# Reshaping an antibody against an IclR helix-turn-helix protein

A lone proline sat at one edge of the binding site, offering a small nonpolar surface near a helix rich in glutamate and lysine. It belonged to our target, an IclR helix-turn-helix domain protein from an unclassified Prevotella, possibly represented here by just one domain.

Target sequence: MVDKEALKEEIIGKWSIKPSLAAKLVDIIYFANSHQELTTEVIIREFQLTPTTAKRYLRQLVSFGFLQAEGANRNRKYRVLYNSN

Starting antibody Fv: VH: EVQLQESGPSLVKPSQTLSLTCSVTGDLVDSRESSWIRKFPGNKLEYMGYIWLFGEIYYHPSLKSRISITRDTSKNQYYLQLNSVTTEDTATYYCARGIGTYWGQGTSVTVSS VL: DIVLTQSPATLSVTPGDSVSLSCRASQSVGELLHWYQQKSHESPRLLIKYATELISGIPSRFSGSGSGTDFTLSINSVETEDFGMYFCQQHNSELRTFGGGTKLEIK

Structure prediction before any mutation:
Amino acid sequence: MVDKEALKEEIIGKWSIKPSLAAKLVDIIYFANSHQELTTEVIIREFQLTPTTAKRYLRQLVSFGFLQAEGANRNRKYRVLYNSN
Amino acid sequence: EVQLQESGPSLVKPSQTLSLTCSVTGDLVDSRESSWIRKFPGNKLEYMGYIWLFGEIYYHPSLKSRISITRDTSKNQYYLQLNSVTTEDTATYYCARGIGTYWGQGTSVTVSS
Amino acid sequence: DIVLTQSPATLSVTPGDSVSLSCRASQSVGELLHWYQQKSHESPRLLIKYATELISGIPSRFSGSGSGTDFTLSINSVETEDFGMYFCQQHNSELRTFGGGTKLEIK
């Protein structure tokens, strides 16, 4: 497993992300890594996010290449793409 | 404790290739970003390039045609090659990791006939 | 390229003085600015990351502030070991750049 701080630094530097946002995105990656599949609803519940915020974070993680989106609309699921376990 | 140590020649002739090694102890070479930074006479610092955590590489645009940065996980080292050097490449060369979290001691390289 | 302009170039002080070092970016770098100290014949040492986050082991007399284009490194009650060069460095672009440095010297 890649160190959380090193992954945070990579996200911050590669995409010019605010450190506080990068920390939240890393937490989602680590949660996803232990849970095989994610939905927006799971992320909303686990991280106490609004639906809009959860969708934004998941879209960013897909754009950065850490998650792969599958399905459409309300059936959308996410899987981790980067895992160095 | 994480330690970085540069090694290589201190004198290189113009048109030759400068080759430097960064030996990493206390940390895996691929566990964080690895970079080469140089300090020119007059205290100007330049990021030469870096290998991201997952292996993507960035090079300074002015060096792109003649620089190579690589790593070897079996030796826990990473390397700088700078081809076709001139006297303008005279500098102190540092290896650094992360956002400058760890630095080597630096190695002074003079390019002279 | 993002140009970082540090001022003053040299700052002469007596131990015990409090000082502020300026770094200005030619365009916004958000919070992605770091401060380093380099003493003669030593490697740079990271003091402050992401504009305001003090690195573990760095004395609390050091602090950082600012965002966007204007950044300040403050040293409250300078000690003799603080003399040396101070550099800012931005991490907002793939081409990372350093400021020209401020030399902190004894008056």

Every structure and every verdict here came from computation, and no affinity was measured. H: and L: mark the antibody's heavy and light chains, and unprefixed residues are the target's. Numbering is sequential along each chain and follows no antibody scheme.

In the starting model, CDR-H2 set H:Trp52 against Glu10, Gly13 and Lys14, with H:Leu53 and H:Phe54 on nonpolar residues near the target's amino terminus. H:Glu56 formed a salt bridge with Lys14, while L:Leu32 and L:Tyr50 covered Ile12 and Pro19. Each round began from the best design so far, which we'll call the parent sequence, and was compared with it.

## Round 1

We began with valine in place of H:Ile99, in CDR-H3, and predicted binding was essentially unchanged. Valine, one carbon smaller, still rested against Glu9. Elsewhere, L:Lys49 gained a salt bridge with Glu9, while H:Glu33 drew near the like charge of Glu10. Isoleucine stayed.

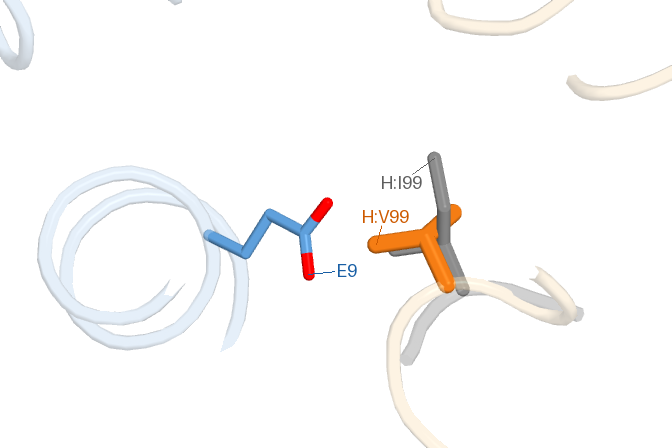
Valine in place of H:Ile99 beside Glu9, with the old side chain gray, the new one orange and the target's residues blue. Each close-up shows one of several predicted models, with close polar atoms joined by dashes; only those that persist from model to model count as bonds in the text.

## Round 2

Phenylalanine in place of H:Trp52, in CDR-H2, improved predicted binding. The smaller ring kept the contacts with Glu10, Gly13 and Lys14, and nearby H:Phe54 gained packing and a backbone hydrogen bond with Glu10. Removing the broad indole may have let the loop settle better against the helix. This variant became the parent sequence.

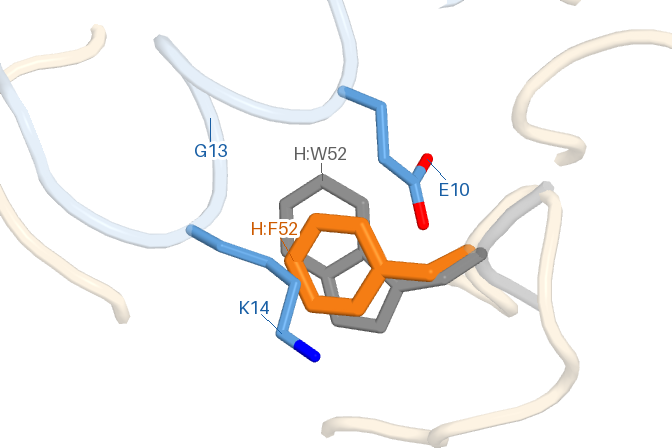
Phenylalanine in place of H:Trp52, with Glu10, Gly13 and Lys14.

## Round 3

With tyrosine in place of H:Arg32, in CDR-H1, predicted binding was reduced. Arginine had only grazed Ala6, whereas tyrosine lay across Glu5, Ala6 and Glu9, and H:Ile99 gained a backbone hydrogen bond to Glu9. However, H:Phe54 stopped packing against Glu10 and Phe66. That shift, or the loss of positive charge beside an acidic surface, may have outweighed the gains.

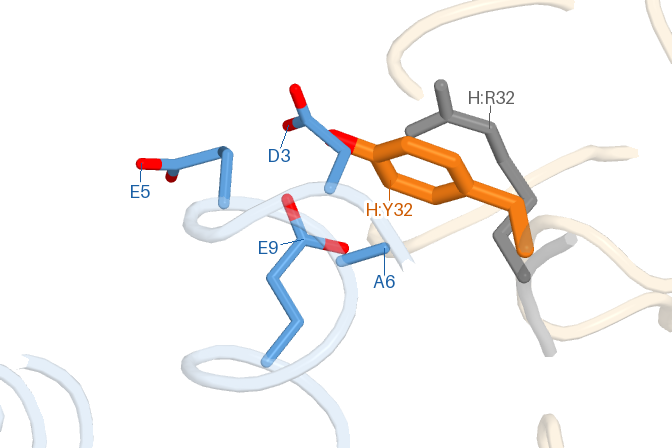
Tyrosine in place of H:Arg32, with Asp3, Glu5, Ala6 and Glu9.

## Round 4

Leucine in place of L:Ile55, in CDR-L2, left predicted binding about the same. Neither isomer made lasting contact with the target. H:Phe54 lost its contact with Phe66 at no evident cost, and the parent sequence stood.

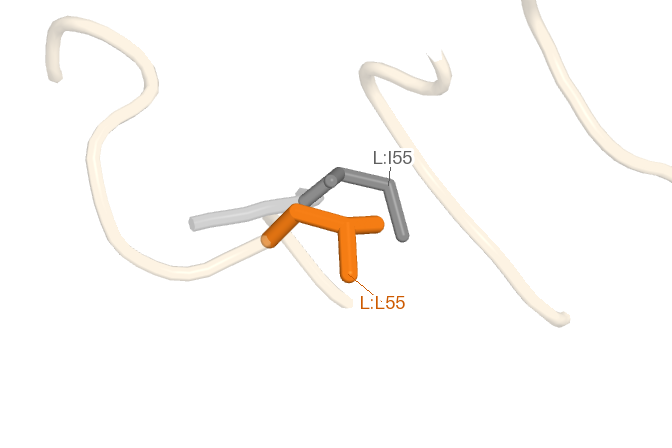
Leucine in place of L:Ile55, with no target residue near enough to draw.

## Round 5

Next came tyrosine in place of H:Phe52, leucine in place of H:Phe54 and aspartate in place of L:Asn92. Together they reduced predicted binding. H:Tyr52 kept Glu10 and Lys14 but lost Gly13. H:Leu54 packed against Phe66 and Tyr82, giving up the ring's packing on Leu7 and Glu10 while keeping its backbone hydrogen bond. In CDR-L3, L:Asp92 preserved the backbone bond to Ser16. A poorer fit of CDR-H2 was plausible, though no mutation was tested alone.

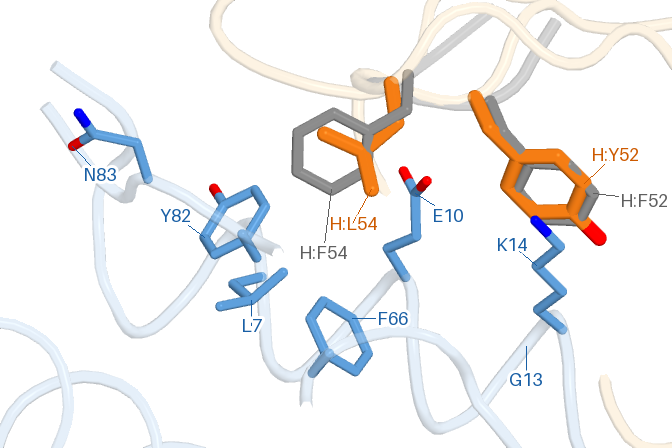
Leucine in place of H:Phe54 and tyrosine in place of H:Phe52, with Leu7, Glu10, Gly13, Lys14, Phe66 and Tyr82.

## Round 6

This round combined threonine in place of H:Phe54, tyrosine in place of L:Glu31 and threonine in place of L:Ser93. Predicted binding was greatly reduced, and the complex could not be modelled reliably. In the parent sequence, H:Phe54 had lain against Leu7, Glu10 and Phe66, L:Glu31 had met Pro19, and L:Ser93 had brushed Ser16. A small polar threonine probably could not cover the ring's surface, but the light-chain mutations may also have contributed.

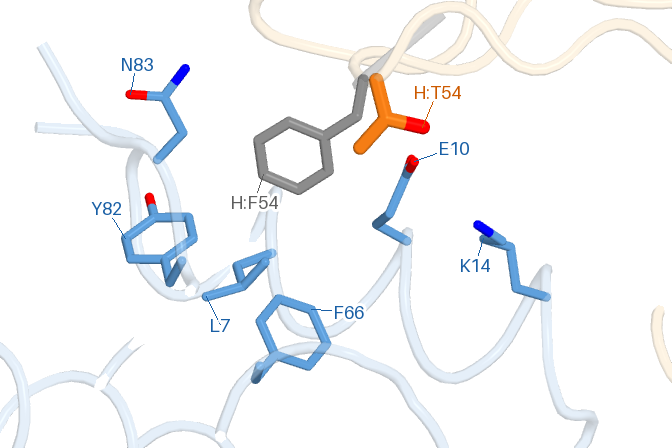
Threonine in place of H:Phe54, with the variant laid onto the parent sequence's pose beside Leu7, Glu10, Lys14, Phe66 and Tyr82.

## Round 7

Leucine in place of H:Arg32, arginine in place of H:Gly98 and asparagine in place of L:Lys49 sharply reduced predicted binding. No trustworthy bound arrangement emerged. Previously, the framework residue L:Lys49 had formed a salt bridge with Glu5, while H:Arg32 and H:Gly98 had just reached Ala6 and Glu9, respectively. Removing two positive side chains from this acidic stretch may have hurt, even with another added in CDR-H3.

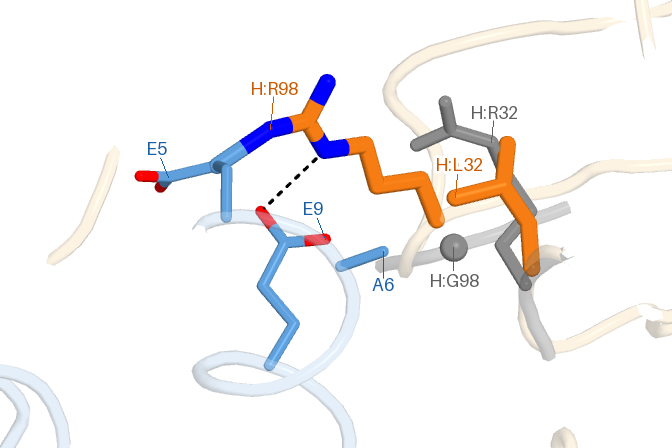
Arginine in place of H:Gly98 and leucine in place of H:Arg32, with Glu5, Ala6 and Glu9.

## Round 8

A single mutation in CDR-L2, valine in place of L:Tyr50, greatly reduced predicted binding. Tyrosine had spanned Ile12 and Pro19, and without it the antibody could not be placed with confidence. Valine is hydrophobic too, but it probably lacked the reach and the flat face to cover that patch.

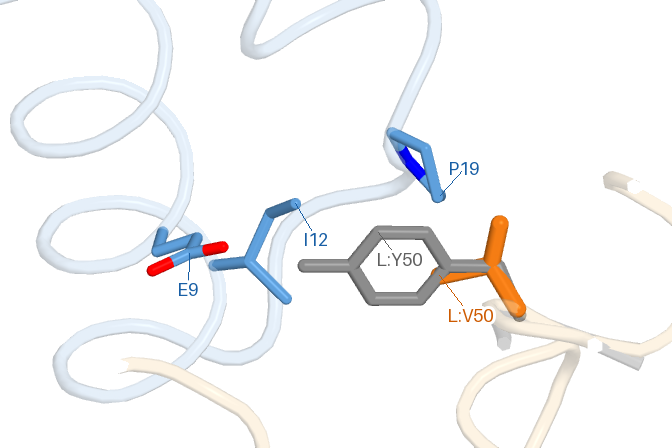
Valine in place of L:Tyr50, with Glu9, Ile12 and Pro19.

## Round 9

Tryptophan in place of L:Glu53, also in CDR-L2, reduced predicted binding. Glutamate had no persistent partner, and the indole only skimmed Lys8. These contacts did not explain the result, although a longer-range attraction between glutamate and lysine might have been lost.

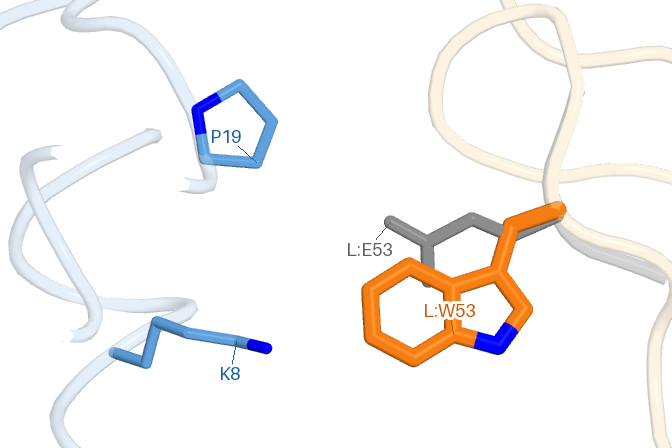
Tryptophan in place of L:Glu53, with Lys8 and Pro19.

## Round 10

When CDR-L1 carried asparagine in place of L:Leu32, predicted binding was reduced. Leucine had nestled against Ile12, Ser16 and Pro19. Asparagine traded that packing for a hydrogen bond to the backbone of Ile17, and H:Phe54 lost its backbone bond to Glu10. The new polar contact apparently did not repay the loss of nonpolar cover.

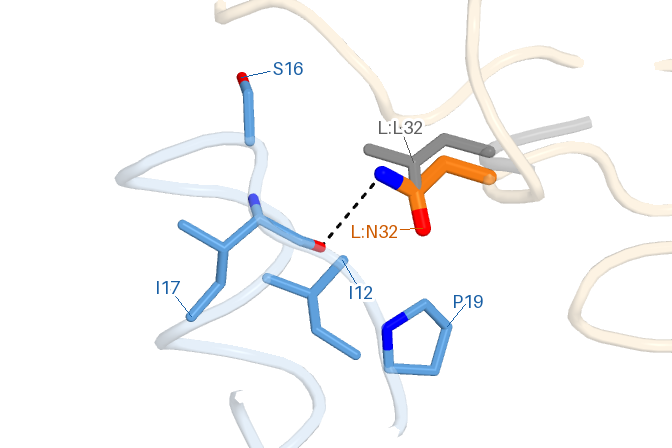
Asparagine in place of L:Leu32, with Ile12, Ser16, Ile17 and Pro19.

## Round 11

Phenylalanine in place of H:Gly98 reduced predicted binding. The ring pressed against Glu9, which glycine had scarcely reached, and L:His91 gained contact with Gly13, while H:Phe54 lost its backbone bond to Glu10. A nonpolar ring may have been a poor neighbour for a carboxylate, which favors water or a positive charge.

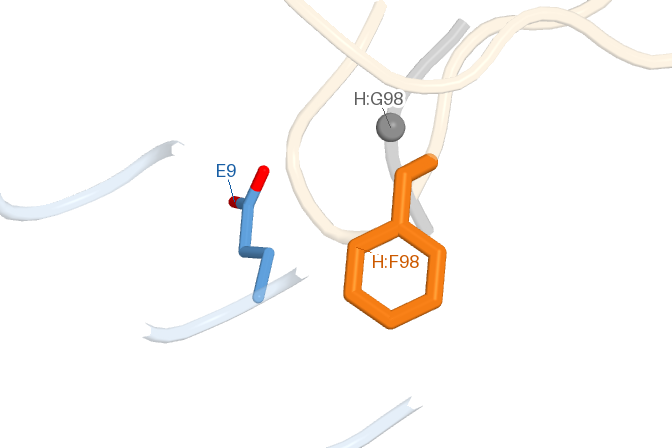
Phenylalanine in place of H:Gly98, beside Glu9.

## Round 12

Here the mutations were proline in place of H:Leu53, tryptophan in place of L:Tyr50 and tyrosine in place of L:Arg96. Predicted binding was severely reduced, leaving no dependable model of the complex. H:Leu53 had contacted Val2 and Glu10 and made a backbone hydrogen bond to the latter, which proline, lacking an amide hydrogen, could not donate. Tryptophan may also have fitted Ile12 and Pro19 poorly, whereas L:Arg96 had only grazed Gly13. The effects could not be separated.

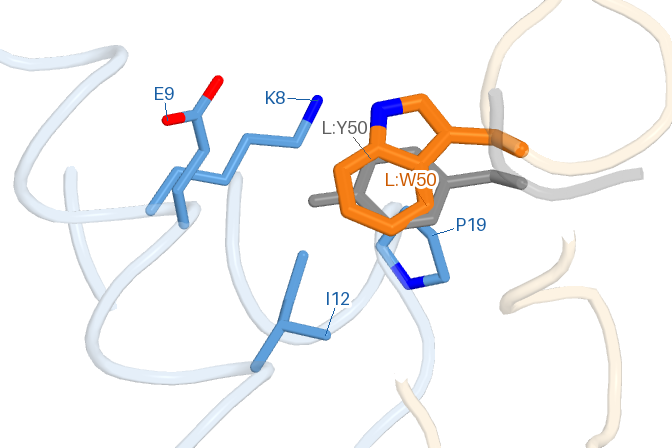
Tryptophan in place of L:Tyr50, with Lys8, Glu9, Ile12 and Pro19.

## Round 13

With arginine in place of H:Phe52, aspartate in place of H:Glu56 and glycine in place of L:Glu94, predicted binding was roughly unchanged. Arginine still lay along Glu10 and Lys14 but missed Gly13. Aspartate kept the Lys14 salt bridge while approaching the like charge of Glu10, and neither L:Glu94 nor its replacement engaged the target steadily. The backbone bond to Ser16 passed from L:Asn92 to L:Ser93, which also met Lys14, and H:Phe54 lost its bond to Glu10. Gains and losses may have cancelled, and the parent sequence was retained.

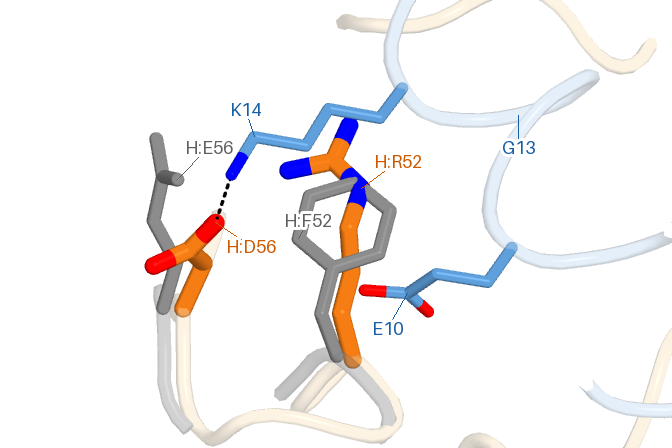
Arginine in place of H:Phe52 and aspartate in place of H:Glu56, with Glu10, Gly13 and Lys14.

## Round 14

Leucine in place of L:Tyr50 reduced predicted binding by a wide margin. Leucine reached Pro19 but no longer Ile12, and the backbone bond from H:Phe54 to Glu10 disappeared. Taken with the valine result, this suggested that hydrophobicity alone was insufficient and that tyrosine's shape mattered.

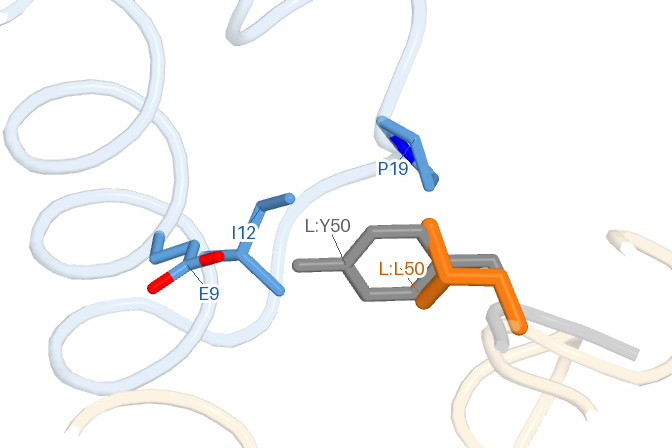
Leucine in place of L:Tyr50, with Glu9, Ile12 and Pro19.

## Round 15

The heavy chain then received isoleucine in place of H:Leu53, tyrosine in place of H:Glu56 and glutamate in place of H:Thr101. Predicted binding was greatly reduced. Isoleucine preserved leucine's contacts and added Ala6. Tyrosine, however, exchanged the Lys14 salt bridge for a glancing touch, H:Glu101 put a negative charge near Glu9, and H:Phe52 slipped off Gly13. Poorer charge matching seemed the likeliest cause, although no mutation was isolated.

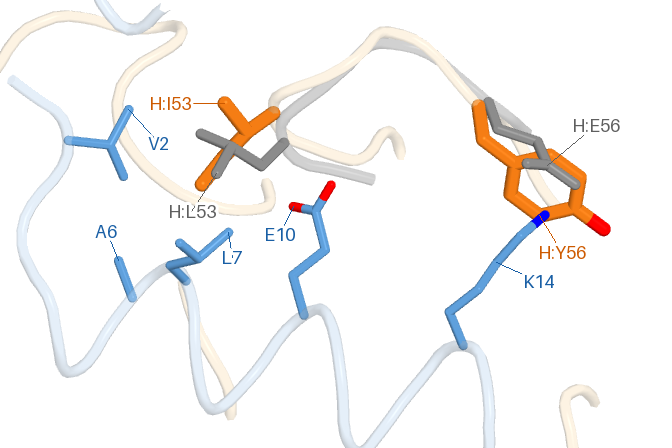
Isoleucine in place of H:Leu53 and tyrosine in place of H:Glu56, with Val2, Ala6, Leu7, Glu10 and Lys14.

## Round 16

Isoleucine in place of H:Thr101, in CDR-H3, left predicted binding effectively unchanged. Threonine had made marginal contact with Glu9, and isoleucine made none that lasted, so that touch apparently contributed little. The mutation was not kept.

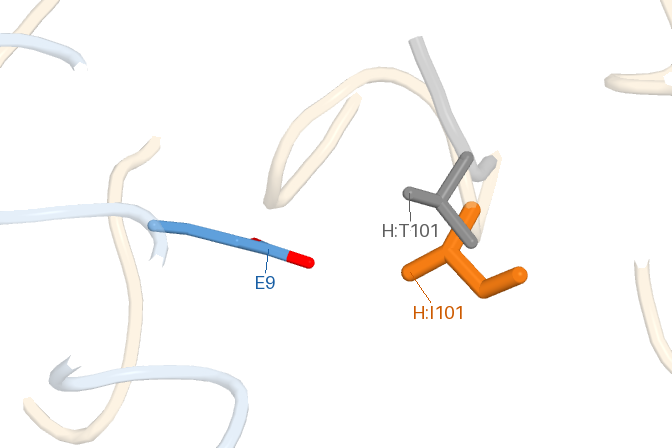
Isoleucine in place of H:Thr101, with Glu9.

## Round 17

Alanine in place of H:Leu53, threonine in place of L:Leu32 and asparagine in place of L:Tyr50 together reduced predicted binding steeply. No convincing binding geometry remained. H:Leu53 had covered Val2 and Glu10, and the light-chain pair had shared Ile12 and Pro19. Smaller or more polar side chains probably stripped packing from both ends of the site, in line with the earlier single mutations at L:Leu32 and L:Tyr50.

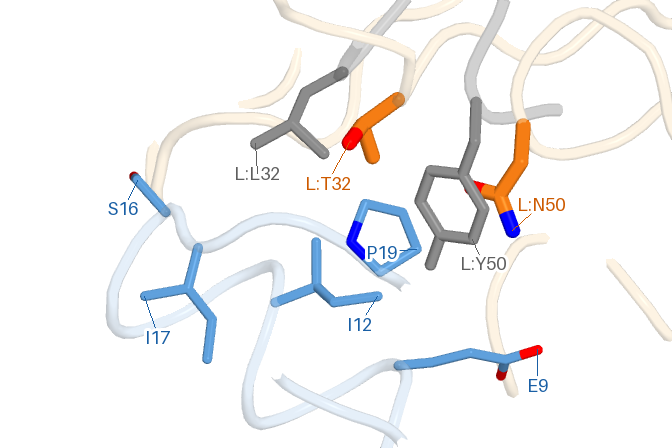
Threonine in place of L:Leu32 and asparagine in place of L:Tyr50, with Glu9, Ile12, Ser16, Ile17 and Pro19.

## Round 18

This round combined aspartate in place of H:Glu56, arginine in place of H:Gly98 and tyrosine in place of L:Asn92. Predicted binding was improved. Aspartate kept the salt bridge and now also packed against Lys14. Tyrosine kept the backbone bond to Ser16 and added packing there. Arginine hardly touched Glu9, though its charge may have suited the acidic surroundings.

Elsewhere, H:Arg32 gained a salt bridge with Asp3 and settled against Glu5 and Ala6, while H:Leu53 lost Val2 and H:Phe54 lost Phe66. No single mutation could be credited, and all three were carried forward.

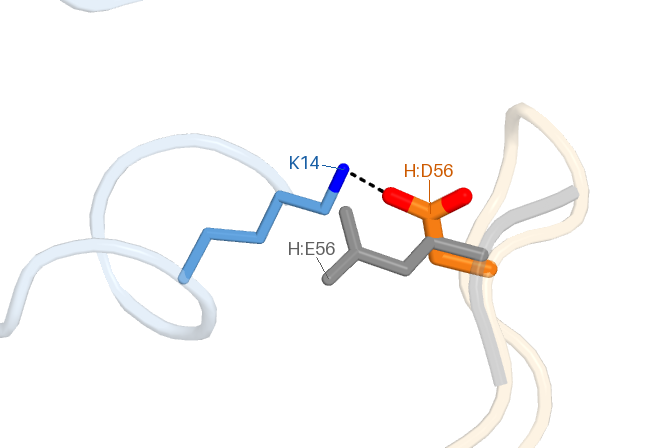
Aspartate in place of H:Glu56, beside Lys14.

## The resulting design and its lessons

The best design overall came from round 18: VH: EVQLQESGPSLVKPSQTLSLTCSVTGDLVDSRESSWIRKFPGNKLEYMGYIFLFGDIYYHPSLKSRISITRDTSKNQYYLQLNSVTTEDTATYYCARRIGTYWGQGTSVTVSS VL: DIVLTQSPATLSVTPGDSVSLSCRASQSVGELLHWYQQKSHESPRLLIKYATELISGIPSRFSGSGSGTDFTLSINSVETEDFGMYFCQQHYSELRTFGGGTKLEIK

It carried H:Phe52, H:Asp56, H:Arg98 and L:Tyr92. Its predicted binding was greatly improved over the start, and its interface was modelled with moderate confidence.

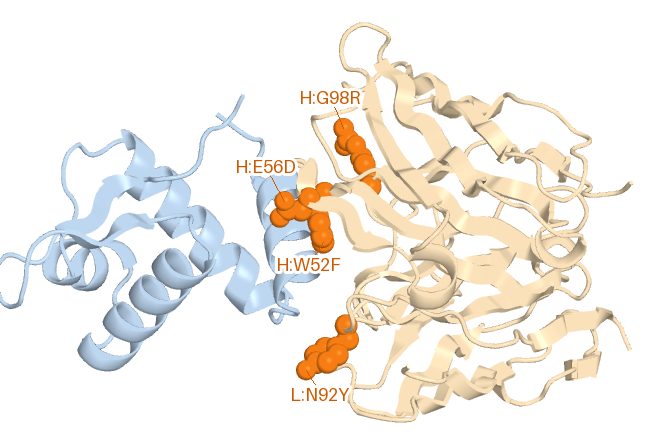
The whole final complex, with the target pale blue, the antibody pale orange and the side chains that differ from the start as orange spheres.

So what did this target want? Over Ile12 and Pro19, the predictions favored the ring of L:Tyr50 beside the nonpolar L:Leu32. Along the helix, they favored phenylalanine over tryptophan at H:52, the only improvement traced to a single mutation. Large hydrophobic side chains at H:53 and H:54 also appeared useful, though those positions changed only in combinations.

Around that packing, the predictions favored matched charges: an acid at H:56 for Lys14, and arginine at H:32 facing Asp3 and Glu9. Arginine at H:98 and tyrosine at L:92, against Ser16, were supported only as part of a set.

The changes to avoid, by these predictions, were smaller aliphatic residues at L:50, a polar residue at L:32 and, less certainly, an acid near Glu9. Extra contact alone was not enough, since aromatic rings introduced at H:32, H:98 and L:53 each touched more of the target and each reduced predicted binding.